# Mutations in a minibinder designed against an Actinomycetes VOC family protein

Target, a VOC family protein from Actinomycetes: MIGCLYTVVIDCPVPGELAGFYEKLLSLSRQEDAGDFIVLQNAAGTPVVAFQRVENFRAPRWTDSARPPQMHIDVMVADLNVAEEQVLALGATLLDGSDKPIGYRVYEDPVGHPFCLITPEEA

Starting minibinder: SGWSAKVEAGGKTFEYDADKNTLKIDDKKFKLPPIPGPSLMLVDDNSYLVIIDPERKRLFVAPLSQ

Computed backbone of the complex, before any changes:
């Protein structure tokens, strides 16, 4: 083993604002806050995701082959309708989904990174 | 396409089926959206990081607790 995963880093224009979104979305808290680099931790104090300031940030575009998303976060929720209301209030934008309470729906976070809400399929 | 993977961690079984784009965690099955690139998720009260990388045909499960 050469090394261990420390965290996953997400580029953004304003780390404090985007970190705040993910604190609520994922129930995480700040481990480090250096202004230009913020690390969120789980309840055990282990780093999970981090946010790095990038000048001239350009959001990925799901349908644009010149700037496709390179990865995305899937978020497990109990009810898609309840969770959708919550993420839209936090500043997310719905991209693709249904009005059913199960399955998945696709969103952009406040700066344009895609993420999904997912539930278990019923049998 | 057409690959599958199975990983056991923390007393749970994680199974990914690329043809159906589904992740099964024990008895619960999730249909994942068709978004390009790796999928990252936290499971079991943020105790595990799960990464699905369809281009490298890999499923990673990493504990986030000591």
């Amino acid at each position: 083993m050469i090394g261990c995963l420390y965290t996953v880093v997400i580029d953004c224009p304003v780390p404090g604002e985007l970190a705040g979104f993910y604190e609520k979305l994922l129930s995480l808290s700040r481990q480090e806050d250096a202004g230009d680099f913020i690390v969120l931790q789980n309840a055990a104090g282990t780093p999970v995701v981090a946010f790095q300031r990038v000048e001239n940030f350009r959001a990925p575009r799901w349908t644009d082959s010149a700037r496709p998303p390179q990865m995305h976060i899937d978020v497990m929720v109990a009810d898609l309708n309840v969770a959708e209301e919550q993420v839209l209030a936090l500043g997310a934008t719905l991209l693709d989904g249904s009005d059913k309470p199960i399955g998945y729906r696709v969103y952009e976070d406040p700066v344009g990174h895609p993420f999904c809400l997912i539930t278990p399929e019923e049998a | 396409s057409g690959w599958s993977a199975k990983v056991e961690a923390g007393g749970k079984t994680f199974e990914y089926d690329a043809d159906k784009n589904t992740l099964k965690i024990d008895d619960k099955k999730f249909k994942l959206p068709p978004i390009p690139g790796p999928s990252l998720m936290l499971v079991d009260d943020n105790s595990y990081l799960v990464i699905i990388d369809p281009e490298r045909k890999r499923l990673f499960v990493a504990p986030l607790s000591q």

All structures here were computed rather than measured, so every effect on binding is a prediction.

Step 1. The binder bearing Lys28 to Leu was predicted to outperform the starting design, which served as the first reference. Both side chains lay against Pro120 of the target from binder strand 4, so the contacts did not explain the gain. An uncharged residue may simply have been a better neighbor for the nonpolar proline ring. The mutant became the reference.

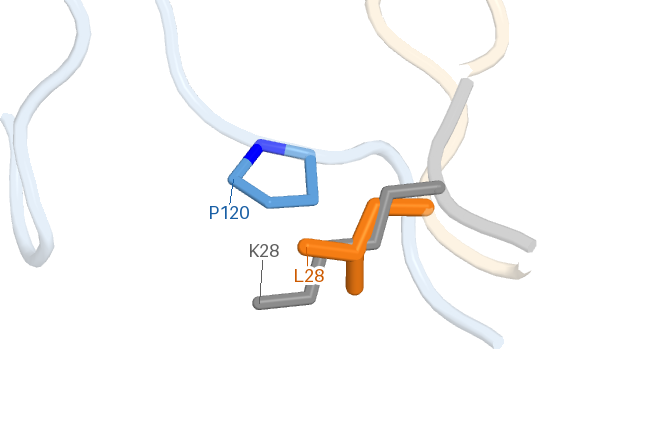
Lys28 to Leu beside target Pro120, with the old side chain in gray, the new one in orange and target residues in blue. Throughout, dashed lines are the polar contacts of just the one model drawn; the text counts only contacts that most of the models share.

Step 2. The predicted outcome of Leu32 to Ile, Ser39 to Asn and Leu49 to Val was a loss. On binder strand 5, Ser39 had hydrogen-bonded to target Asp74, whereas Asn rested against that residue and bonded to His72. Ile32 grazed only target Tyr104, and Val49 settled against target Leu5. Although some contacts formed elsewhere, the backbone of binder Leu64 lost its hydrogen bonds to target Asn42 and Thr46. No single mutation could be blamed, and none was kept.

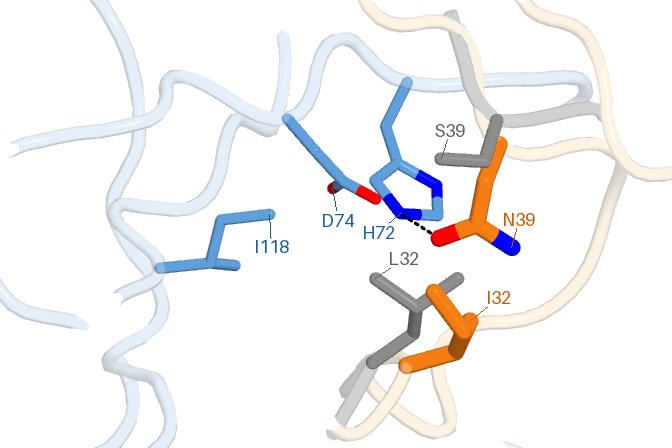
Ser39 to Asn and Leu32 to Ile, with target His72, Asp74 and Ile118.

Step 3. The set Lys31 to Arg, Leu40 to Asp and Leu42 to Val ranked far below the reference in predicted binding. The mutant could not be placed reliably on the target. In the reference, Lys31 had touched target Tyr104 and Glu121, Leu40 had met Val8 and Met71, and Leu42 had met Leu26 and Val48. A carboxylate at position 40 would be costly to bury among nonpolar groups, a plausible but unisolated cause. The set was discarded.

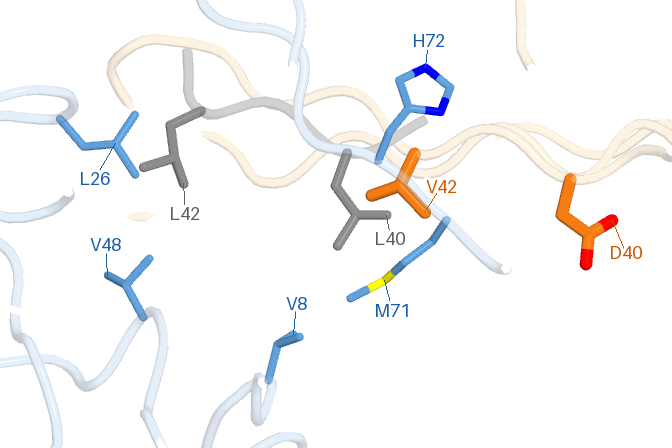
Leu40 to Asp and Leu42 to Val, laid onto the earlier pose, with target Val8, Leu26, Val48, Met71 and His72.

Step 4. The binder bearing Pro33 to Ala outperformed the reference in the prediction. In the loop after strand 4, Pro had touched target Tyr104 and Cys116, while Ala kept only Tyr104. Nearby, binder Leu32 came against target Ile118 and Ser39 gained a hydrogen bond to His72, though more distant contacts of Leu42 and Leu64 lapsed. Removing the backbone constraint of proline may have let the loop settle more comfortably. Ala33 was carried forward.

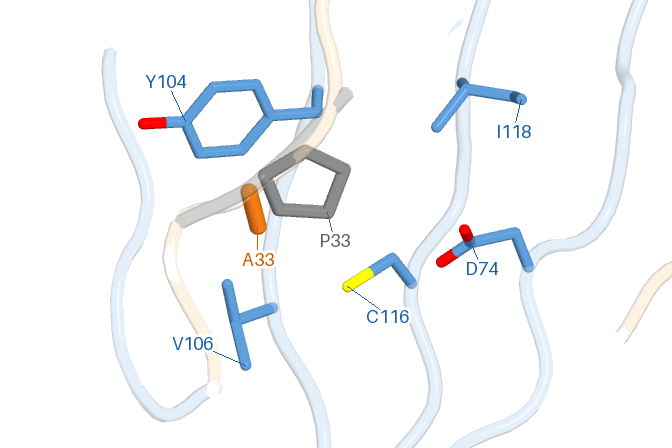
Pro33 to Ala, with target Asp74, Tyr104, Val106, Cys116 and Ile118.

Step 5. For Pro36 to Ala, the computed outcome was a loss of engagement. Either residue merely brushed target Pro69 and His72, so the contacts offered no explanation. At this point in the loop, the rigidity of proline may have helped to hold the binding conformation. Pro36 stayed.

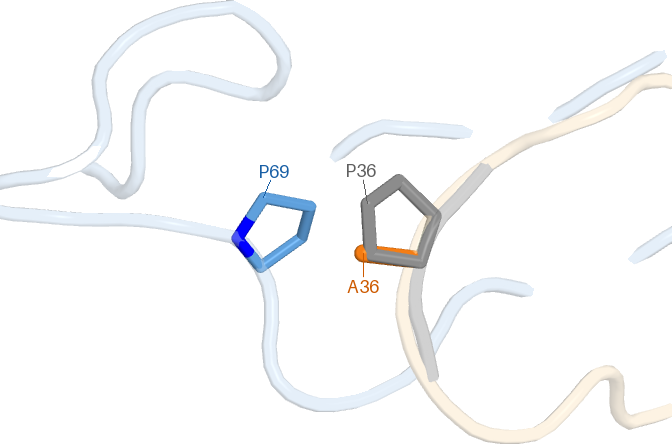
Pro36 to Ala near target Pro69.

Step 6. With Leu49 to Trp, predicted binding stood about level with the reference. From binder strand 6, Leu had scarcely reached target Leu5 and Val8. The larger indole pressed against both, extended to Val48 and Ile73, and hydrogen-bonded to the Val48 backbone. There was evidently room for an aromatic ring, but the added contact brought no clear advantage, and Leu49 was retained.

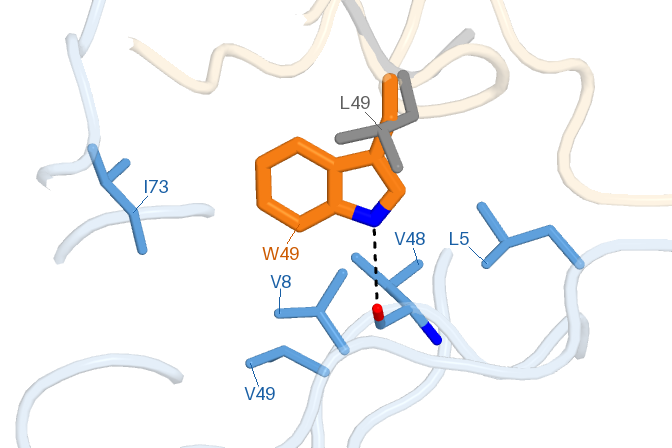
Leu49 to Trp among target Leu5, Val8, Val48, Val49 and Ile73.

Step 7. The binder bearing Met41 to Ile was predicted to perform much like the reference. Met had lain against target Asp74, and Ile touched Met76 as well. Its neighbors on binder strand 5, Leu40 and Leu42, picked up target Ile73 and Leu26, respectively. A β-branched residue generally suits a strand, but here the two nonpolar side chains appeared interchangeable. The reference was unchanged.

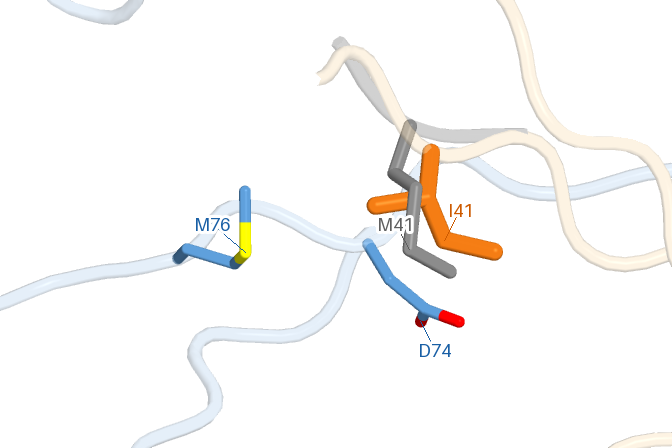
Met41 to Ile, with target Asp74 and Met76.

Step 8. The predicted outcome of Lys29 to Val, Ala33 to Pro and Ser39 to Arg was a large loss. Val29 preserved the main-chain hydrogen bond to target Glu121. Pro33 touched target Tyr104, Cys116 and Ile118, while binder Lys31 and Leu32 lost their contacts with Tyr104 and Ile118. Arg39 replaced the serine's hydrogen bond to target Asp74 with a salt bridge. The return of proline probably contributed, given step 4, and the new charge pair did not rescue the set, which was dropped.

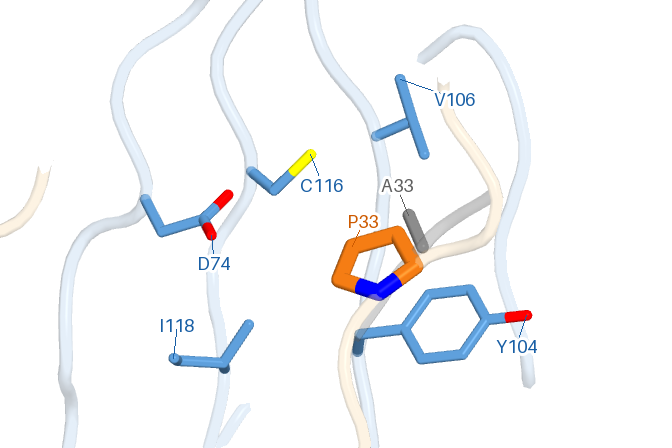
Ala33 to Pro, with target Asp74, Tyr104, Val106, Cys116 and Ile118.

Step 9. Leu28 to Ala roughly matched the reference in predicted standing. Ala still reached target Pro120, although binder Ser39 lost its hydrogen bond to His72. Since a methyl group sufficed, the gain in step 1 probably owed more to removing lysine than to the bulk of leucine. Leu28 remained.

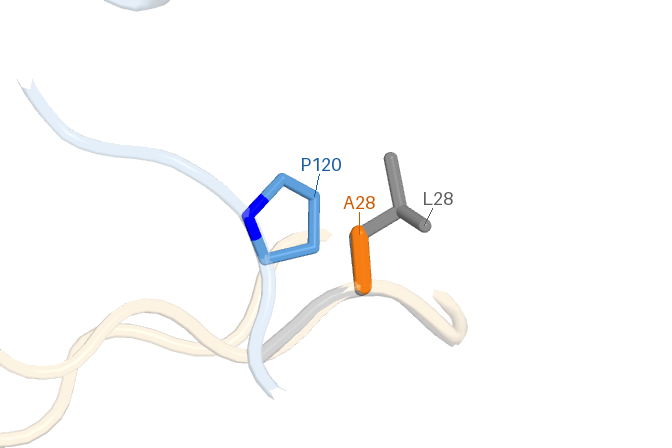
Leu28 to Ala beside target Pro120.

Step 10. The binder bearing Asp19 to Glu, Ser47 to Pro and Ser65 to Asn was predicted to outperform the reference by a wide margin. Position 19 made no lasting contact in either form. On strand 6, Ser47 had only grazed target Asn42, whereas Pro rested on Thr46 and Val48. Near the binder's C-terminus, Ser65 had just brushed target Thr46. Asn65 paired its backbone with that of target Leu5, hydrogen-bonded to the main chain of target Tyr6 and Pro47, and lay against those two residues and Thr46.

An amide can both donate and accept hydrogen bonds, which suits exposed backbone. Anchoring of the binder's tail was thus a likely source of the gain, but no mutation was tested alone. All three entered the reference.

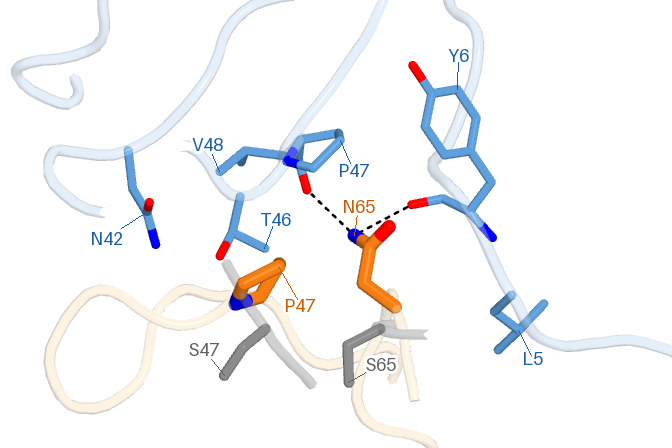
Ser65 to Asn and Ser47 to Pro, with the old binder laid onto the new pose, beside target Leu5, Tyr6, Asn42, Thr46, Pro47 and Val48.

Step 11. The outcome of Ala33 to Pro, now made alone, was a predicted loss. Proline kept the contact with target Tyr104 and added Cys116. The result agreed with step 4 and suggested that backbone freedom here mattered more than extra contact. Ala33 was retained.

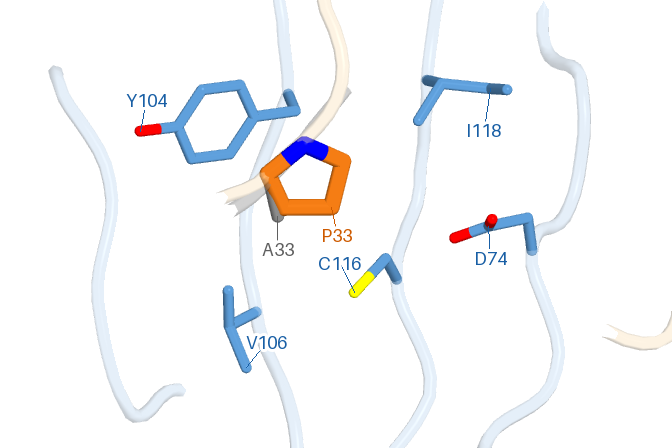
Ala33 to Pro, shown with target Asp74, Tyr104, Val106, Cys116 and Ile118.

Step 12. Pro38 to Gln ranked below the reference in computed binding. Just ahead of binder strand 5, Pro had rested on target Met71 and paired its backbone with His72. Gln kept these interactions and added backbone hydrogen bonding to Gln70 and His72, so no lost contact accounted for the result. Proline may have preorganized the entry into the strand, and it was kept.

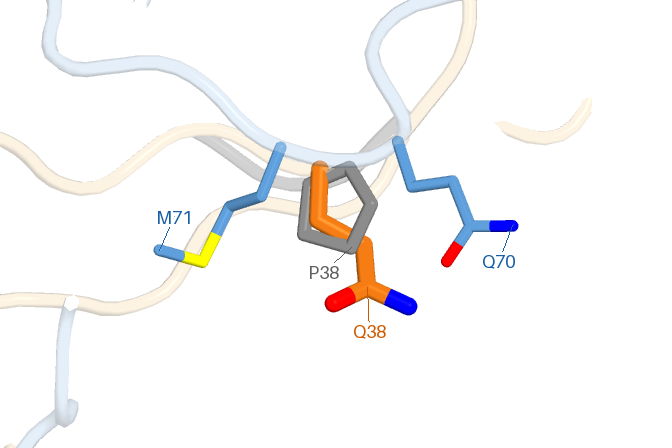
Pro38 to Gln, with target Gln70 and Met71.

Step 13. The binder bearing Leu32 to Val, Met41 to Lys and Leu64 to Asn was predicted to underperform the reference. Val32 no longer brushed target Ile118. Lys41 formed a salt bridge with target Asp74, but binder Ser39 lost its hydrogen bond to that residue, and Leu40 lost target Val8 and Val49. Leu64 had lain on target Leu5 and Thr7, whereas Asn made no persistent contact. The lost nonpolar packing may have outweighed the charge pair, though the effects were not separated. The set was rejected.

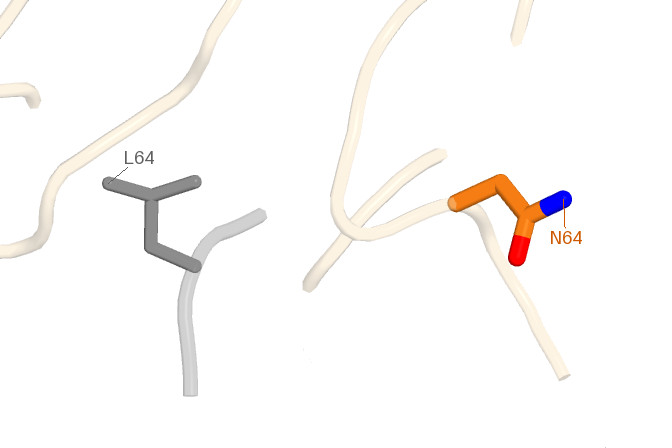
Leu64 to Asn, with the old binder laid onto the new pose and no target residue near enough to draw.

Step 14. For Gly37 to Gln, the modeled outcome was a loss. Gly had lightly touched target Gln70 and His72, and Gln added only a glancing contact with Met71. The contacts explained little, but between two prolines the loop may have needed backbone angles most accessible to glycine. Gly37 stayed.

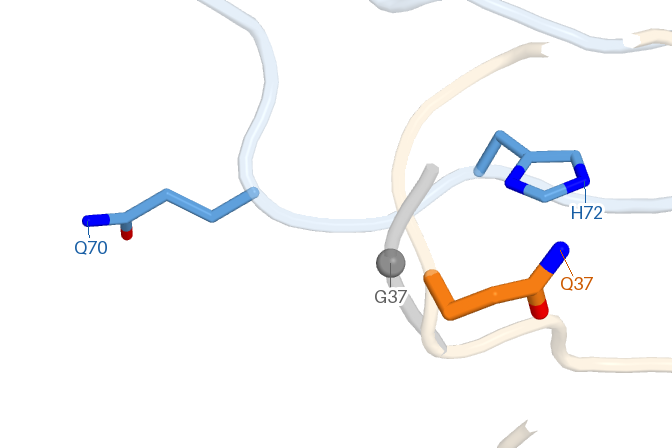
Gly37 to Gln near target Gln70 and His72.

Step 15. Phe30 to Ala fell below the reference in predicted standing. From binder strand 4, the phenyl ring had covered target Met76, Ile118, Thr119 and Pro120. Ala barely reached this largely nonpolar patch, and a new contact between binder Ala33 and target Cys116 apparently did not compensate. Phe30 was retained.

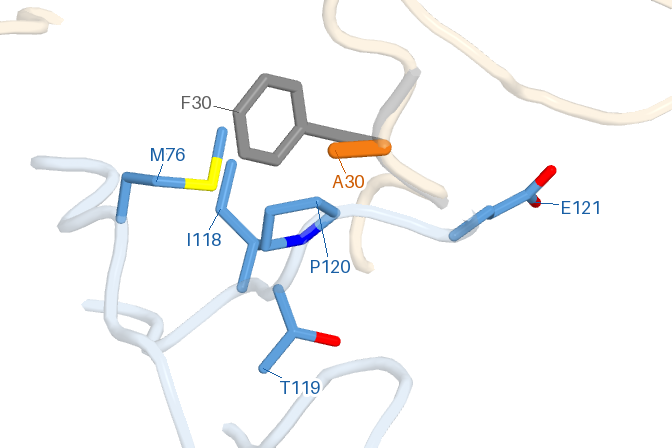
Phe30 to Ala, with target Met76, Ile118, Thr119, Pro120 and Glu121.

Step 16. The binder bearing Ile35 to Val, Leu40 to Glu and Val43 to Ala was predicted to underperform the reference severely. Val35 kept target Trp62, His72 and Val106 but lost Cys116, and Ala43 gave up a faint contact with Met76. Glu40 preserved the backbone pairing with target His72 and Asp74, but lost Val49 and Ile73 and placed its acidic side chain against Val8 and Val48. As in step 3, burial of a charge was a likely cause, though other mutations accompanied it. The set was discarded.

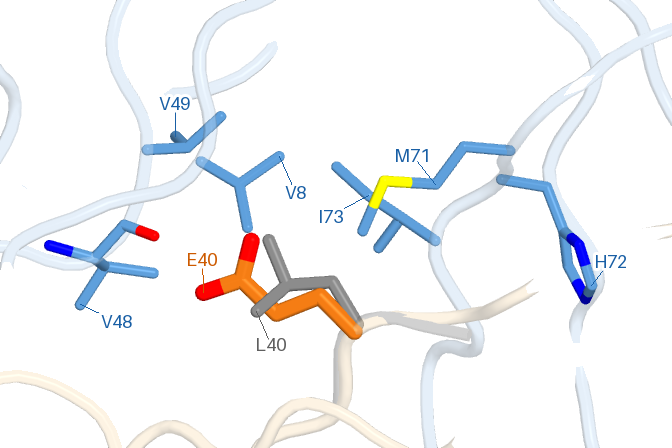
Leu40 to Glu among target Val8, Val48, Val49, Met71, His72 and Ile73.

The best design overall was the reference from step 10, predicted to bind far better than the start and modeled with a confident interface. It carried Asp19 to Glu, Lys28 to Leu, Pro33 to Ala, Ser47 to Pro and Ser65 to Asn.

Final sequence: SGWSAKVEAGGKTFEYDAEKNTLKIDDLKFKLAPIPGPSLMLVDDNPYLVIIDPERKRLFVAPLNQ

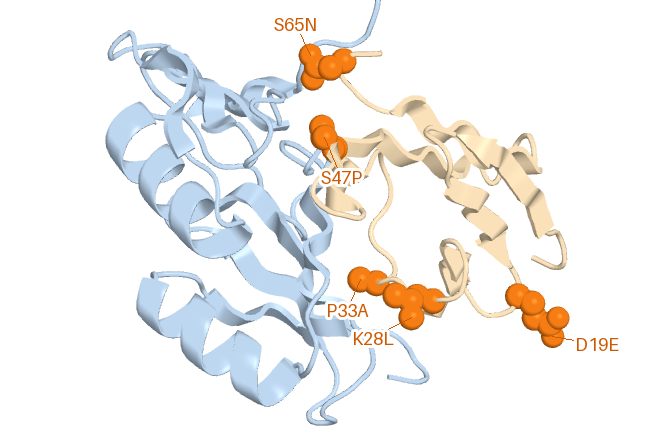
The final complex, with the target in pale blue, the binder in pale orange and side chains that differ from the start as orange spheres.

For this target, the predictions favored backbone pairing flanked by nonpolar packing. Binder Pro38 and Leu40 paired with the target strand bearing His72 and Asp74, while Lys29 paired with target Glu121 and Asn65 with target Leu5. The main nonpolar contacts came from Phe30 over target Met76 and Ile118, Ile35 beside Trp62 and Val106, Leu40 on Val8, Val49 and Ile73, and Leu42 on Leu26 and Val48. Of these, only the value of the large ring at position 30 was tested in isolation. The largest predicted gain came with the set containing Pro47 and Asn65, which bound the target alongside Leu64.

In the binder's loop, the predictions preferred Ala to Pro at position 33 and favored keeping Pro36, Gly37 and Pro38. They supported an uncharged residue at 28 and a small hydrogen-bonding Ser at 39, and tolerated Ile at 41 and Trp at 49 without benefit. On the evidence of combined mutations only, they argued against an acidic residue at 40, a polar one at 64, and basic residues at 39 or 41 facing target Asp74. Additional contacts alone did not reliably improve predicted binding.